# Design review: a minibinder against a Lacipirellulaceae decarboxylase

A lone tryptophan stands out among the methionine, aliphatic and charged side chains of this site on 2-oxo-4-hydroxy-4-carboxy-5-ureidoimidazoline decarboxylase from Lacipirellulaceae.

Target sequence: MTDRTRWLNGLTPDAAREQFCRCCGATWWCDQMAASRPFADERALATAADAAFDAMPRDAWLEAFTSHPKIGDVDSLRMKFAGNKEWSGGEQAGVSTADEATIQRLADGNDAYAARFGYLFIVCATGKSATEMLAILEGRLGNDDATEFSIAAGEQRKITHLRLAKLEPQ

Starting minibinder, 68 residues in three helices: QMTPEELYEEVLDLLFLEGDPAAAKRAMKRLADMAKNSKSKKDRKKAKKYLKISIKKYLFVQKKRAAQ

Computed backbone of the complex, before any changes:
Amino acid sequence: MTDRTRWLNGLTPDAAREQFCRCCGATWWCDQMAASRPFADERALATAADAAFDAMPRDAWLEAFTSHPKIGDVDSLRMKFAGNKEWSGGEQAGVSTADEATIQRLADGNDAYAARFGYLFIVCATGKSATEMLAILEGRLGNDDATEFSIAAGEQRKITHLRLAKLEPQ
Amino acid sequence: QMTPEELYEEVLDLLFLEGDPAAAKRAMKRLADMAKNSKSKKDRKKAKKYLKISIKKYLFVQKKRAAQ
């Protein structure tokens, strides 16, 4: 049992639910995780997370998708990608007009995605450039509803596991 | 154990992927410690640079959350 699992196992049901909701905004999922305690170790924690997701109803998935920060607008994207390459002296690309055009296309694509599917574009995008994210978004815009929902659920699952691995008392 | 680059990526994820600015601030404190105390001059310079960028992004995120 790690310090994290020991801490989570010792919380009141309400406090545990609150901590799990920092990892995934679906209240149904948070309730299942709190009810699945105690966790023997980190593997048991991760297994319970996947088991809860496997049983999760559509409305709970949609709640999870809408709980993400609304940072898909042009100003937020510009801030997210600002300065990410400037430390690399010999490889400095700078924030060129091409980077600005890519950011505008991402913002427009986020709007088109939400209009088409009814939920935010969800991607576990650690370390991806604006150009790489645009390629992913444009590819996923072409998916049918069932395929895209499954992919979005998979991305939510990845993000949740990252958050669980970093979860600690505030 | 973590490089300045890895710690900065964690800050970006916490701010823009996970939506946890409190955790991001804790990661930024680790960048500040690295900027001051790392034995590597190269790592100290990188950490200082990433910290400056992180502060700007953190303040933007906090302002955006307050407006919502």
């Amino acid at each position: 049992m790690t310090d994290r699992t020991r801490w989570l196992n010792g919380l009141t049901p309400d406090a545990a639910r609150e901590q799990f909701c920092r990892c995934c905004g679906a209240t149904w999922w948070c309730d299942q995780m709190a009810a699945s305690r105690p966790f023997a170790d980190e593997r048991a924690l991760a297994t319970a997370a996947d088991a809860a997701f496997d049983a999760m109803p559509r409305d709970a998935w949609l709640e999870a998708f809408t709980s993400h920060p609304k940072i898909g607008d042009v100003d937020s994207l510009r801030m997210k990608f600002a300065g990410n390459k400037e430390w690399s002296g010999g490889e400095q690309a700078g924030v060129s007009t091409a980077d600005e055009a890519t950011i505008q296309r991402l913002a427009d694509g986020n709007d088109a995605y939400a209009a088409r599917f009814g939920y935010l574009f969800i991607v576990c995008a650690t370390g991806k450039s604006a150009t790489e994210m645009l390629a992913i978004l444009e590819g996923r815009l072409g998916n049918d509803d069932a395929t895209e929902f499954s992919i979005a659920a998979g991305e939510q699952r990845k993000i949740t596991h990252l958050r669980l691995a970093k979860l600690e008392p505030q | 154990q973590m490089t300045p680059e890895e710690l900065y990526e964690e800050v970006l994820d916490l701010l823009f992927l996970e939506g946890d600015p409190a955790a991001a601030k804790r990661a930024m404190k680790r960048l500040a410690d690295m900027a001051k105390n790392s034995k590597s001059k190269k790592d100290r310079k990188k950490a200082k640079k990433y910290l400056k960028i992180s502060i700007k992004k953190y303040l933007f995120v906090q302002k955006k959350r307050a407006a919502q």

All structures and effects on binding described here were computed by a prediction model, not measured in a laboratory. Each trial was made from, and compared with, the current lead, initially the starting design.

## Trial 1: L15P and L17I

In binder helix 1, L15 grazed target I71, while L17 lay against C124 and I159 and made a backbone hydrogen bond to R163. The pair was predicted to be very harmful. The binder shifted, bringing P15 against target M79 and K80, and I17 against H68, I122 and I159. Proline probably distorted the helix.

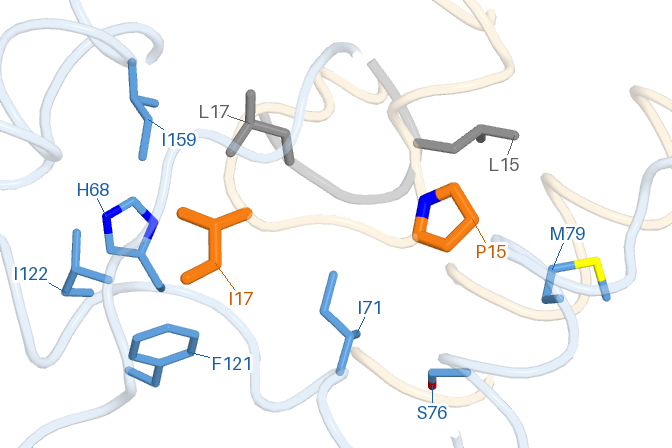
L17I and L15P near target I71, M79 and I159, with old side chains gray, new ones orange and target residues blue. Here and below, any dashes link polar atoms that lie close in one sampled model; the text goes by what most predictions agree on, which may be fewer bonds.

## Trial 2: E18R and I53Y

Binder E18, in helix 1, touched target R163 and formed a salt bridge with K166; I53, in helix 3, skimmed A82, G83 and E86. These mutations were predicted to be harmful. Y53 met target G83, and R18 reached C21 and R22 while staying beside R163, where like charges may have repelled.

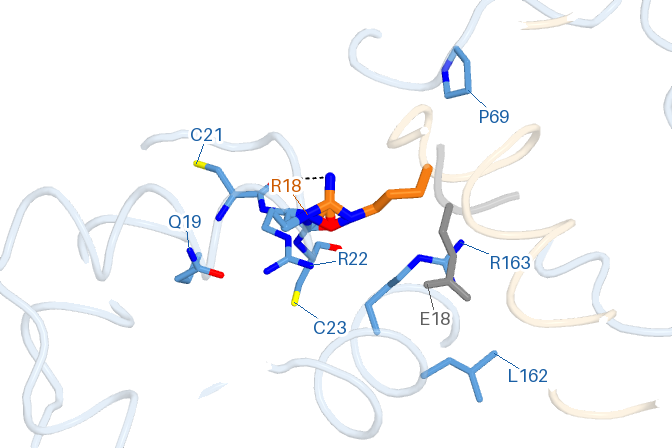
E18R beside target C21, R22 and R163.

## Trial 3: L15F and L17M

Binder L15 had scant contact with target I71, and L17 rested on C124 and I159. Replacing both was predicted to be strongly harmful. F15 gained nothing, M17 turned toward target A125 and M133, and binder E18 lost its salt bridge to K166. The bulkier or longer side chains may have seated helix 1 poorly.

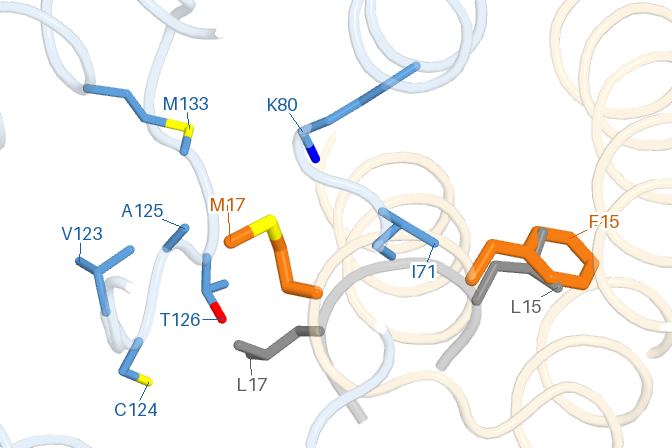
L17M and L15F near target I71, A125 and M133.

## Trial 4: E5F and E18L

Early in helix 1, binder E5 only brushed target W87, while E18 engaged R163 and K166. The change was predicted to be helpful, and this design became the current lead. F5 settled on target E91 and V95, and L18 on L162, R163 and K166, while binder E10 took over the K166 salt bridge. Either mutation could have helped by burying nonpolar surface, which includes the long stems of arginine and lysine.

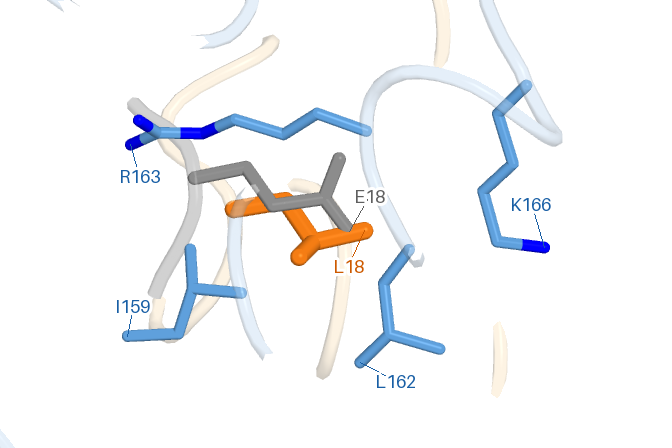
E18L beside target L162, R163 and K166.

## Trial 5: E10D and L17R

Binder E10, in helix 1, paired with target K166, and L17 touched C124 and I159. Together the mutations were predicted to be harmful. D10 kept the salt bridge and R17 hydrogen-bonded to target T126, but binder F5 and L12 left V95. The new polar contact apparently did not repay the lost packing.

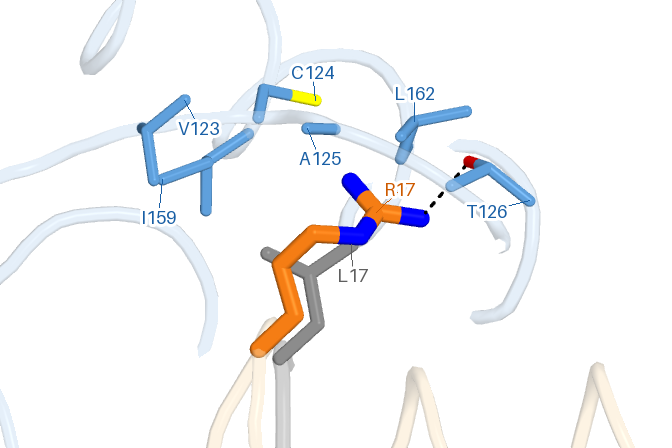
L17R near target C124, A125 and T126.

## Trial 6: Y8F and F60S

Binder Y8, in helix 1, touched target W87 and hydrogen-bonded to N84; F60, in helix 3, covered D75, S76 and M79. A large harmful effect was predicted. In a shifted pose, F8 kept W87 without the hydrogen bond, and S60 hardly reached M79. Losing either the hydroxyl or the ring could have been responsible.

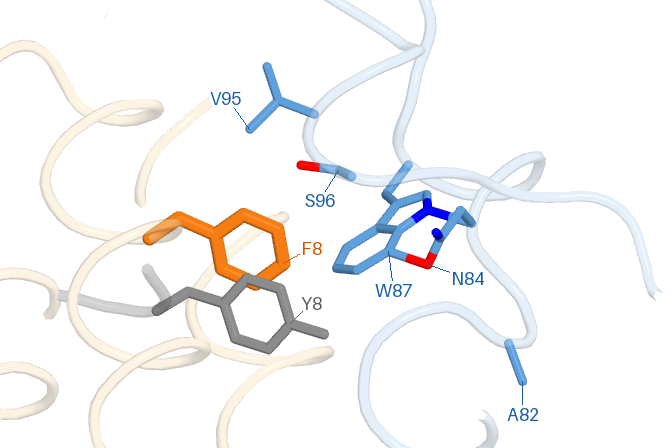
Y8F beside target N84, W87 and V95.

## Trial 7: F16R and R26H

Binder F16, in helix 1, nestled among target I71, M79 and K80, while R26, in helix 2, paired with E168 near R22. This combination was predicted to be severely harmful. The binder could not be placed reliably, so its contacts were unknown. Putting a charge into the largely nonpolar surroundings of F16 was a plausible cause.

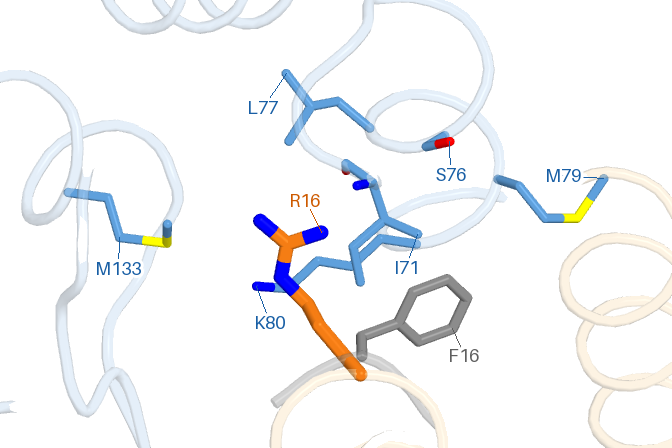
F16R laid onto the earlier design's pose, near target I71, M79 and K80.

## Trial 8: L18F and K49L

Binder L18 touched target L162, R163 and K166, and K49, in helix 3, leaned on W87. The pair was predicted to be helpful and was carried into the current lead. F18 reached target I159 as well as L162 and R163, and L49 stayed on W87. Salt bridges appeared from binder D20 to target R163 and from binder R30 to target E168. Better nonpolar coverage at either position may explain the gain.

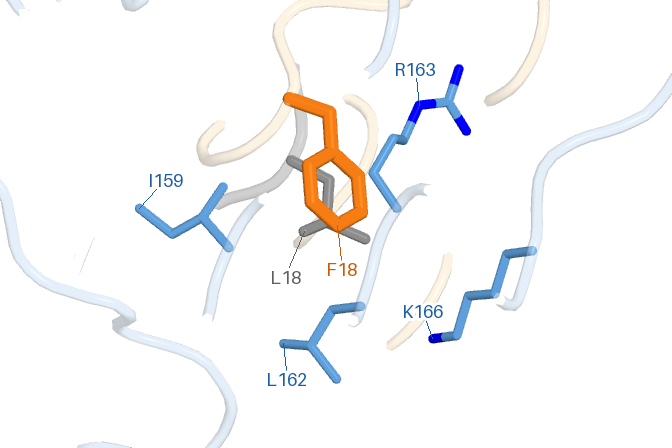
L18F beside target I159, L162 and R163.

## Trial 9: L17Q and D20E

Binder L17 touched target I159, and D20, in the following loop, bridged R22 and R163. These mutations were predicted to be harmless but no improvement, so the current lead stayed. E20 kept both salt bridges, while Q17 hydrogen-bonded to target T126 and the A125 backbone. Those bonds may have offset packing lost at I159, V95 and W87.

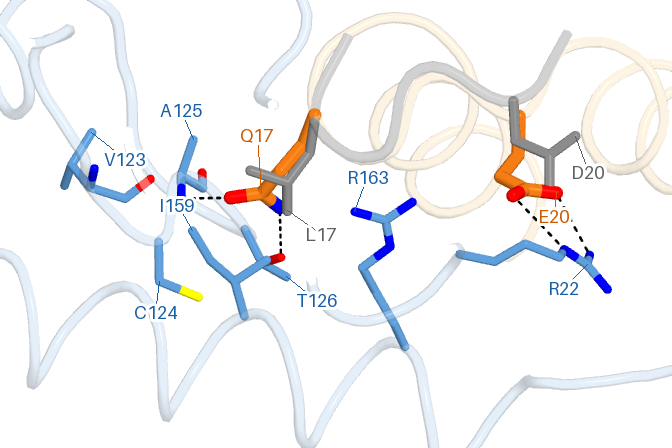
L17Q and D20E near target R22, A125, T126 and R163.

## Trial 10: Y8F and K57R

Binder Y8 now rested on target W87 and V95. K57, in helix 3, touched target M79 and hydrogen-bonded to the backbones of K80 and A82. Though conservative, the substitutions were predicted to be very harmful. F8 merely grazed V95, and R57 bonded to M79 in place of K80. Both trials containing Y8F fared badly, hinting that the hydroxyl mattered, but neither isolated it.

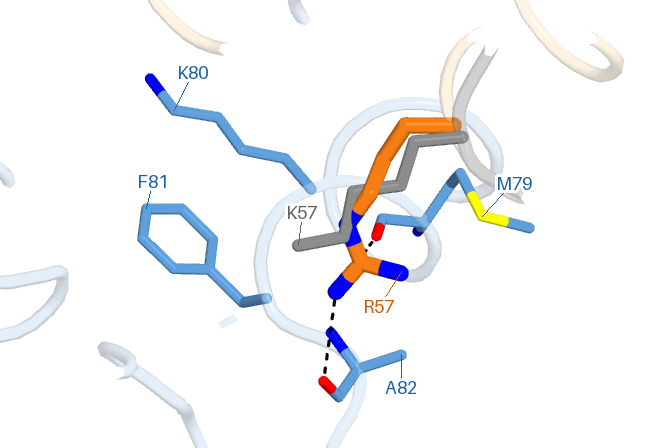
K57R beside target M79, K80 and A82.

## Trial 11: F18E and L49K

Binder F18 covered target I159, L162 and R163, and L49 touched W87. Restoring the starting residues was predicted to be strongly harmful. E18 formed salt bridges with target R163 and K166, while K49 moved to E86. Charge pairing seemed a poor substitute for the nonpolar contacts.

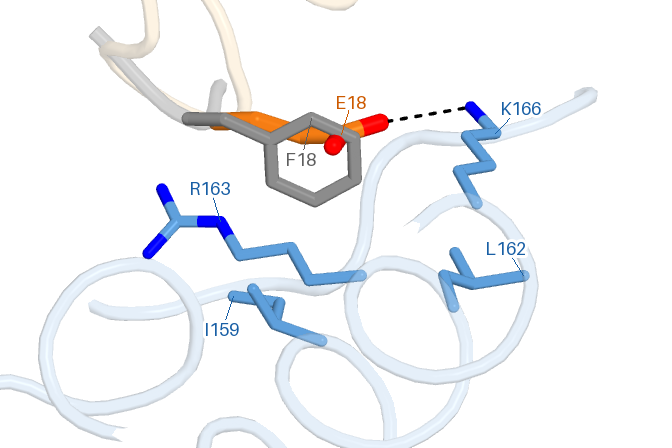
F18E near target I159, L162, R163 and K166.

## Trial 12: F5D and F18E

Binder F5 lay on target V95, and F18 on I159, L162 and R163. Exchanging both rings for acids was predicted to be harmful. D5 found no lasting partner, and E18 paired with target K166 but left I159 and L162. This again suggested a preference for a hydrophobic residue at position 18, although F5D may have contributed.

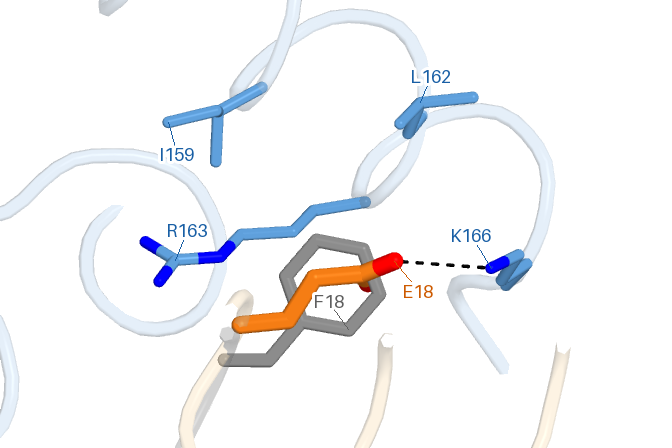
F18E with target I159, L162, R163 and K166 around it.

## Trial 13: F16Y and F18K

Binder F16 sat against target M79 and K80, and F18 against I159, L162 and R163. The result was predicted to be severely harmful, and no dependable pose emerged. A hydroxyl may have fitted poorly at position 16, or target R163 and K166 may have repelled the lysine.

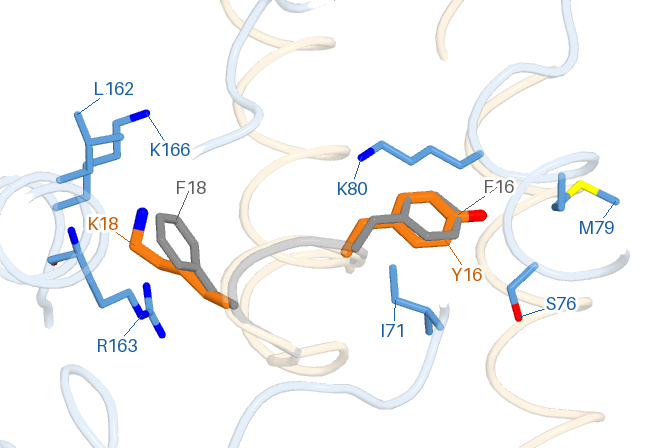
F16Y and F18K laid onto the earlier design's pose, near target M79, K80 and R163.

## Trial 14: L17P and R30Q

Binder L17 touched target I159, and R30, in helix 2, paired with E168. This variant was predicted to be very harmful to binding. P17 made only glancing contacts, Q30 hydrogen-bonded to target K166, and the binder shifted, taking F18 off L162 and R163. As in trial 1, proline probably disturbed helix 1.

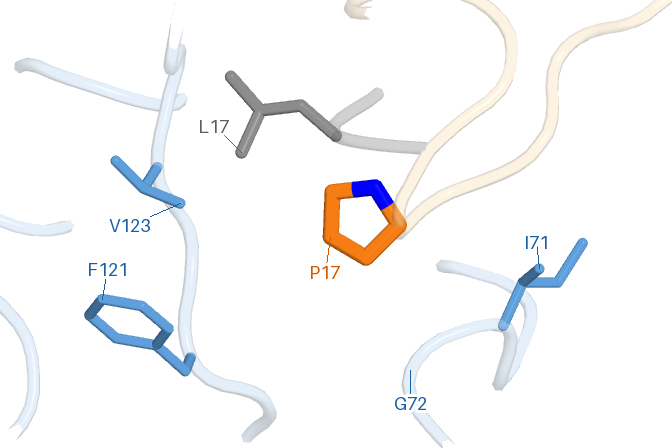
L17P near target I71 and V123, with the old binder laid onto the new pose.

## Trial 15: F16H and K57Y

Binder F16 touched target M79 and K80, while K57 held the backbones of K80 and A82. Changing both was predicted to be severely harmful. The binder's placement became uncertain, leaving no contacts to interpret. Histidine is more polar than phenylalanine and tyrosine lacks lysine's flexible amine, so either could have loosened the hold on this stretch.

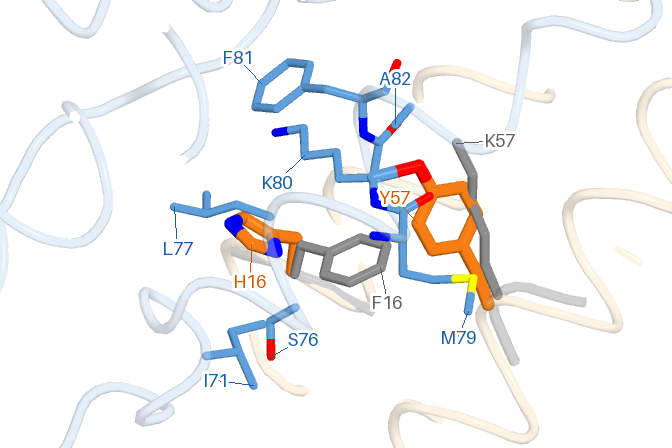
K57Y and F16H near target M79, K80 and A82.

## Trial 16: R30K and F60N

Binder R30 formed a salt bridge with target E168, and F60 spanned D75, S76 and M79. The mutations were predicted to be strongly harmful. K30 scarcely reached E168, N60 kept only M79, and binder Y8 and L49 left target W87. Alongside F60S, this suggested that small polar residues could not replace the ring, though both came with a second mutation.

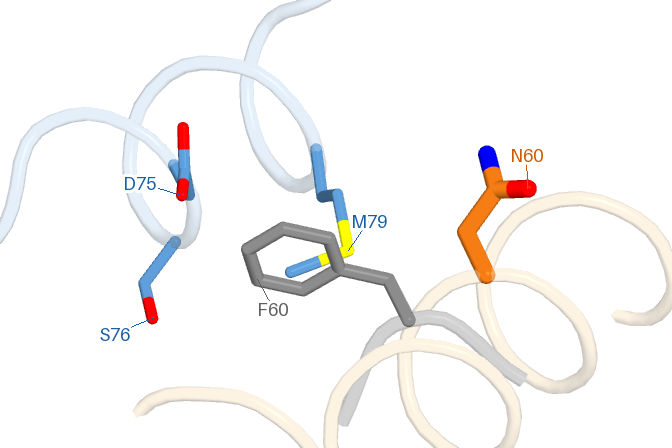
F60N beside target D75, S76 and M79.

## Trial 17: A23I and K52R

Binder A23, in helix 2, just brushed target R163, and K52, in helix 3, paired with E86. The predicted effect was very harmful. I23 met target R22, R52 lost the salt bridge, and binder F18 left target I159 and L162. Extra bulk at position 23 may have pried the neighboring contacts apart.

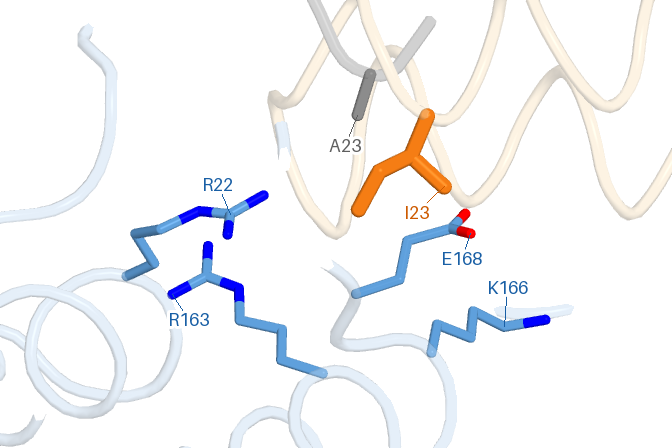
A23I near target R22 and R163.

## The final design: E5F, E18F and K49L

The design from trial 8 was the best overall and was predicted to bind far better than the start, with a confidently modelled interface.

Final sequence: QMTPFELYEEVLDLLFLFGDPAAAKRAMKRLADMAKNSKSKKDRKKAKLYLKISIKKYLFVQKKRAAQ

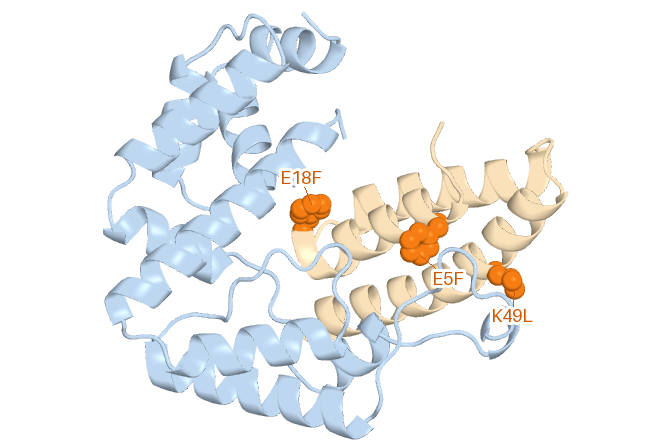
The final complex, with the target pale blue, the binder pale orange and side chains that differ from the start as orange spheres.

## What this target wants from a binder

Mutations were always tried in pairs, so preferences at single positions remain inferences. The predictions favored hydrophobic binder side chains on several target patches: F18 on I159, L162 and R163; F5 on V95; and L49, with Y8, Y50 and I53, around W87. They also favored keeping binder F16 and F60 against target M79, with K57 bonded to the nearby backbone.

Polar contacts completed the modelled interface, joining binder D13 to target T126, an acid at binder position 20 to R22 and R163, and binder R30, K52 and K64 to E168, E86 and D73 respectively. Binder position 17 accepted leucine or, alongside D20E, glutamine, but every other replacement tried there fared worse.

The predictions disfavored proline in helix 1, either charge at position 18, more polar residues at 16 or 60, and possibly bulk at 23. Even conservative swaps such as Y8F, K52R and K57R appeared only in designs predicted to bind much worse.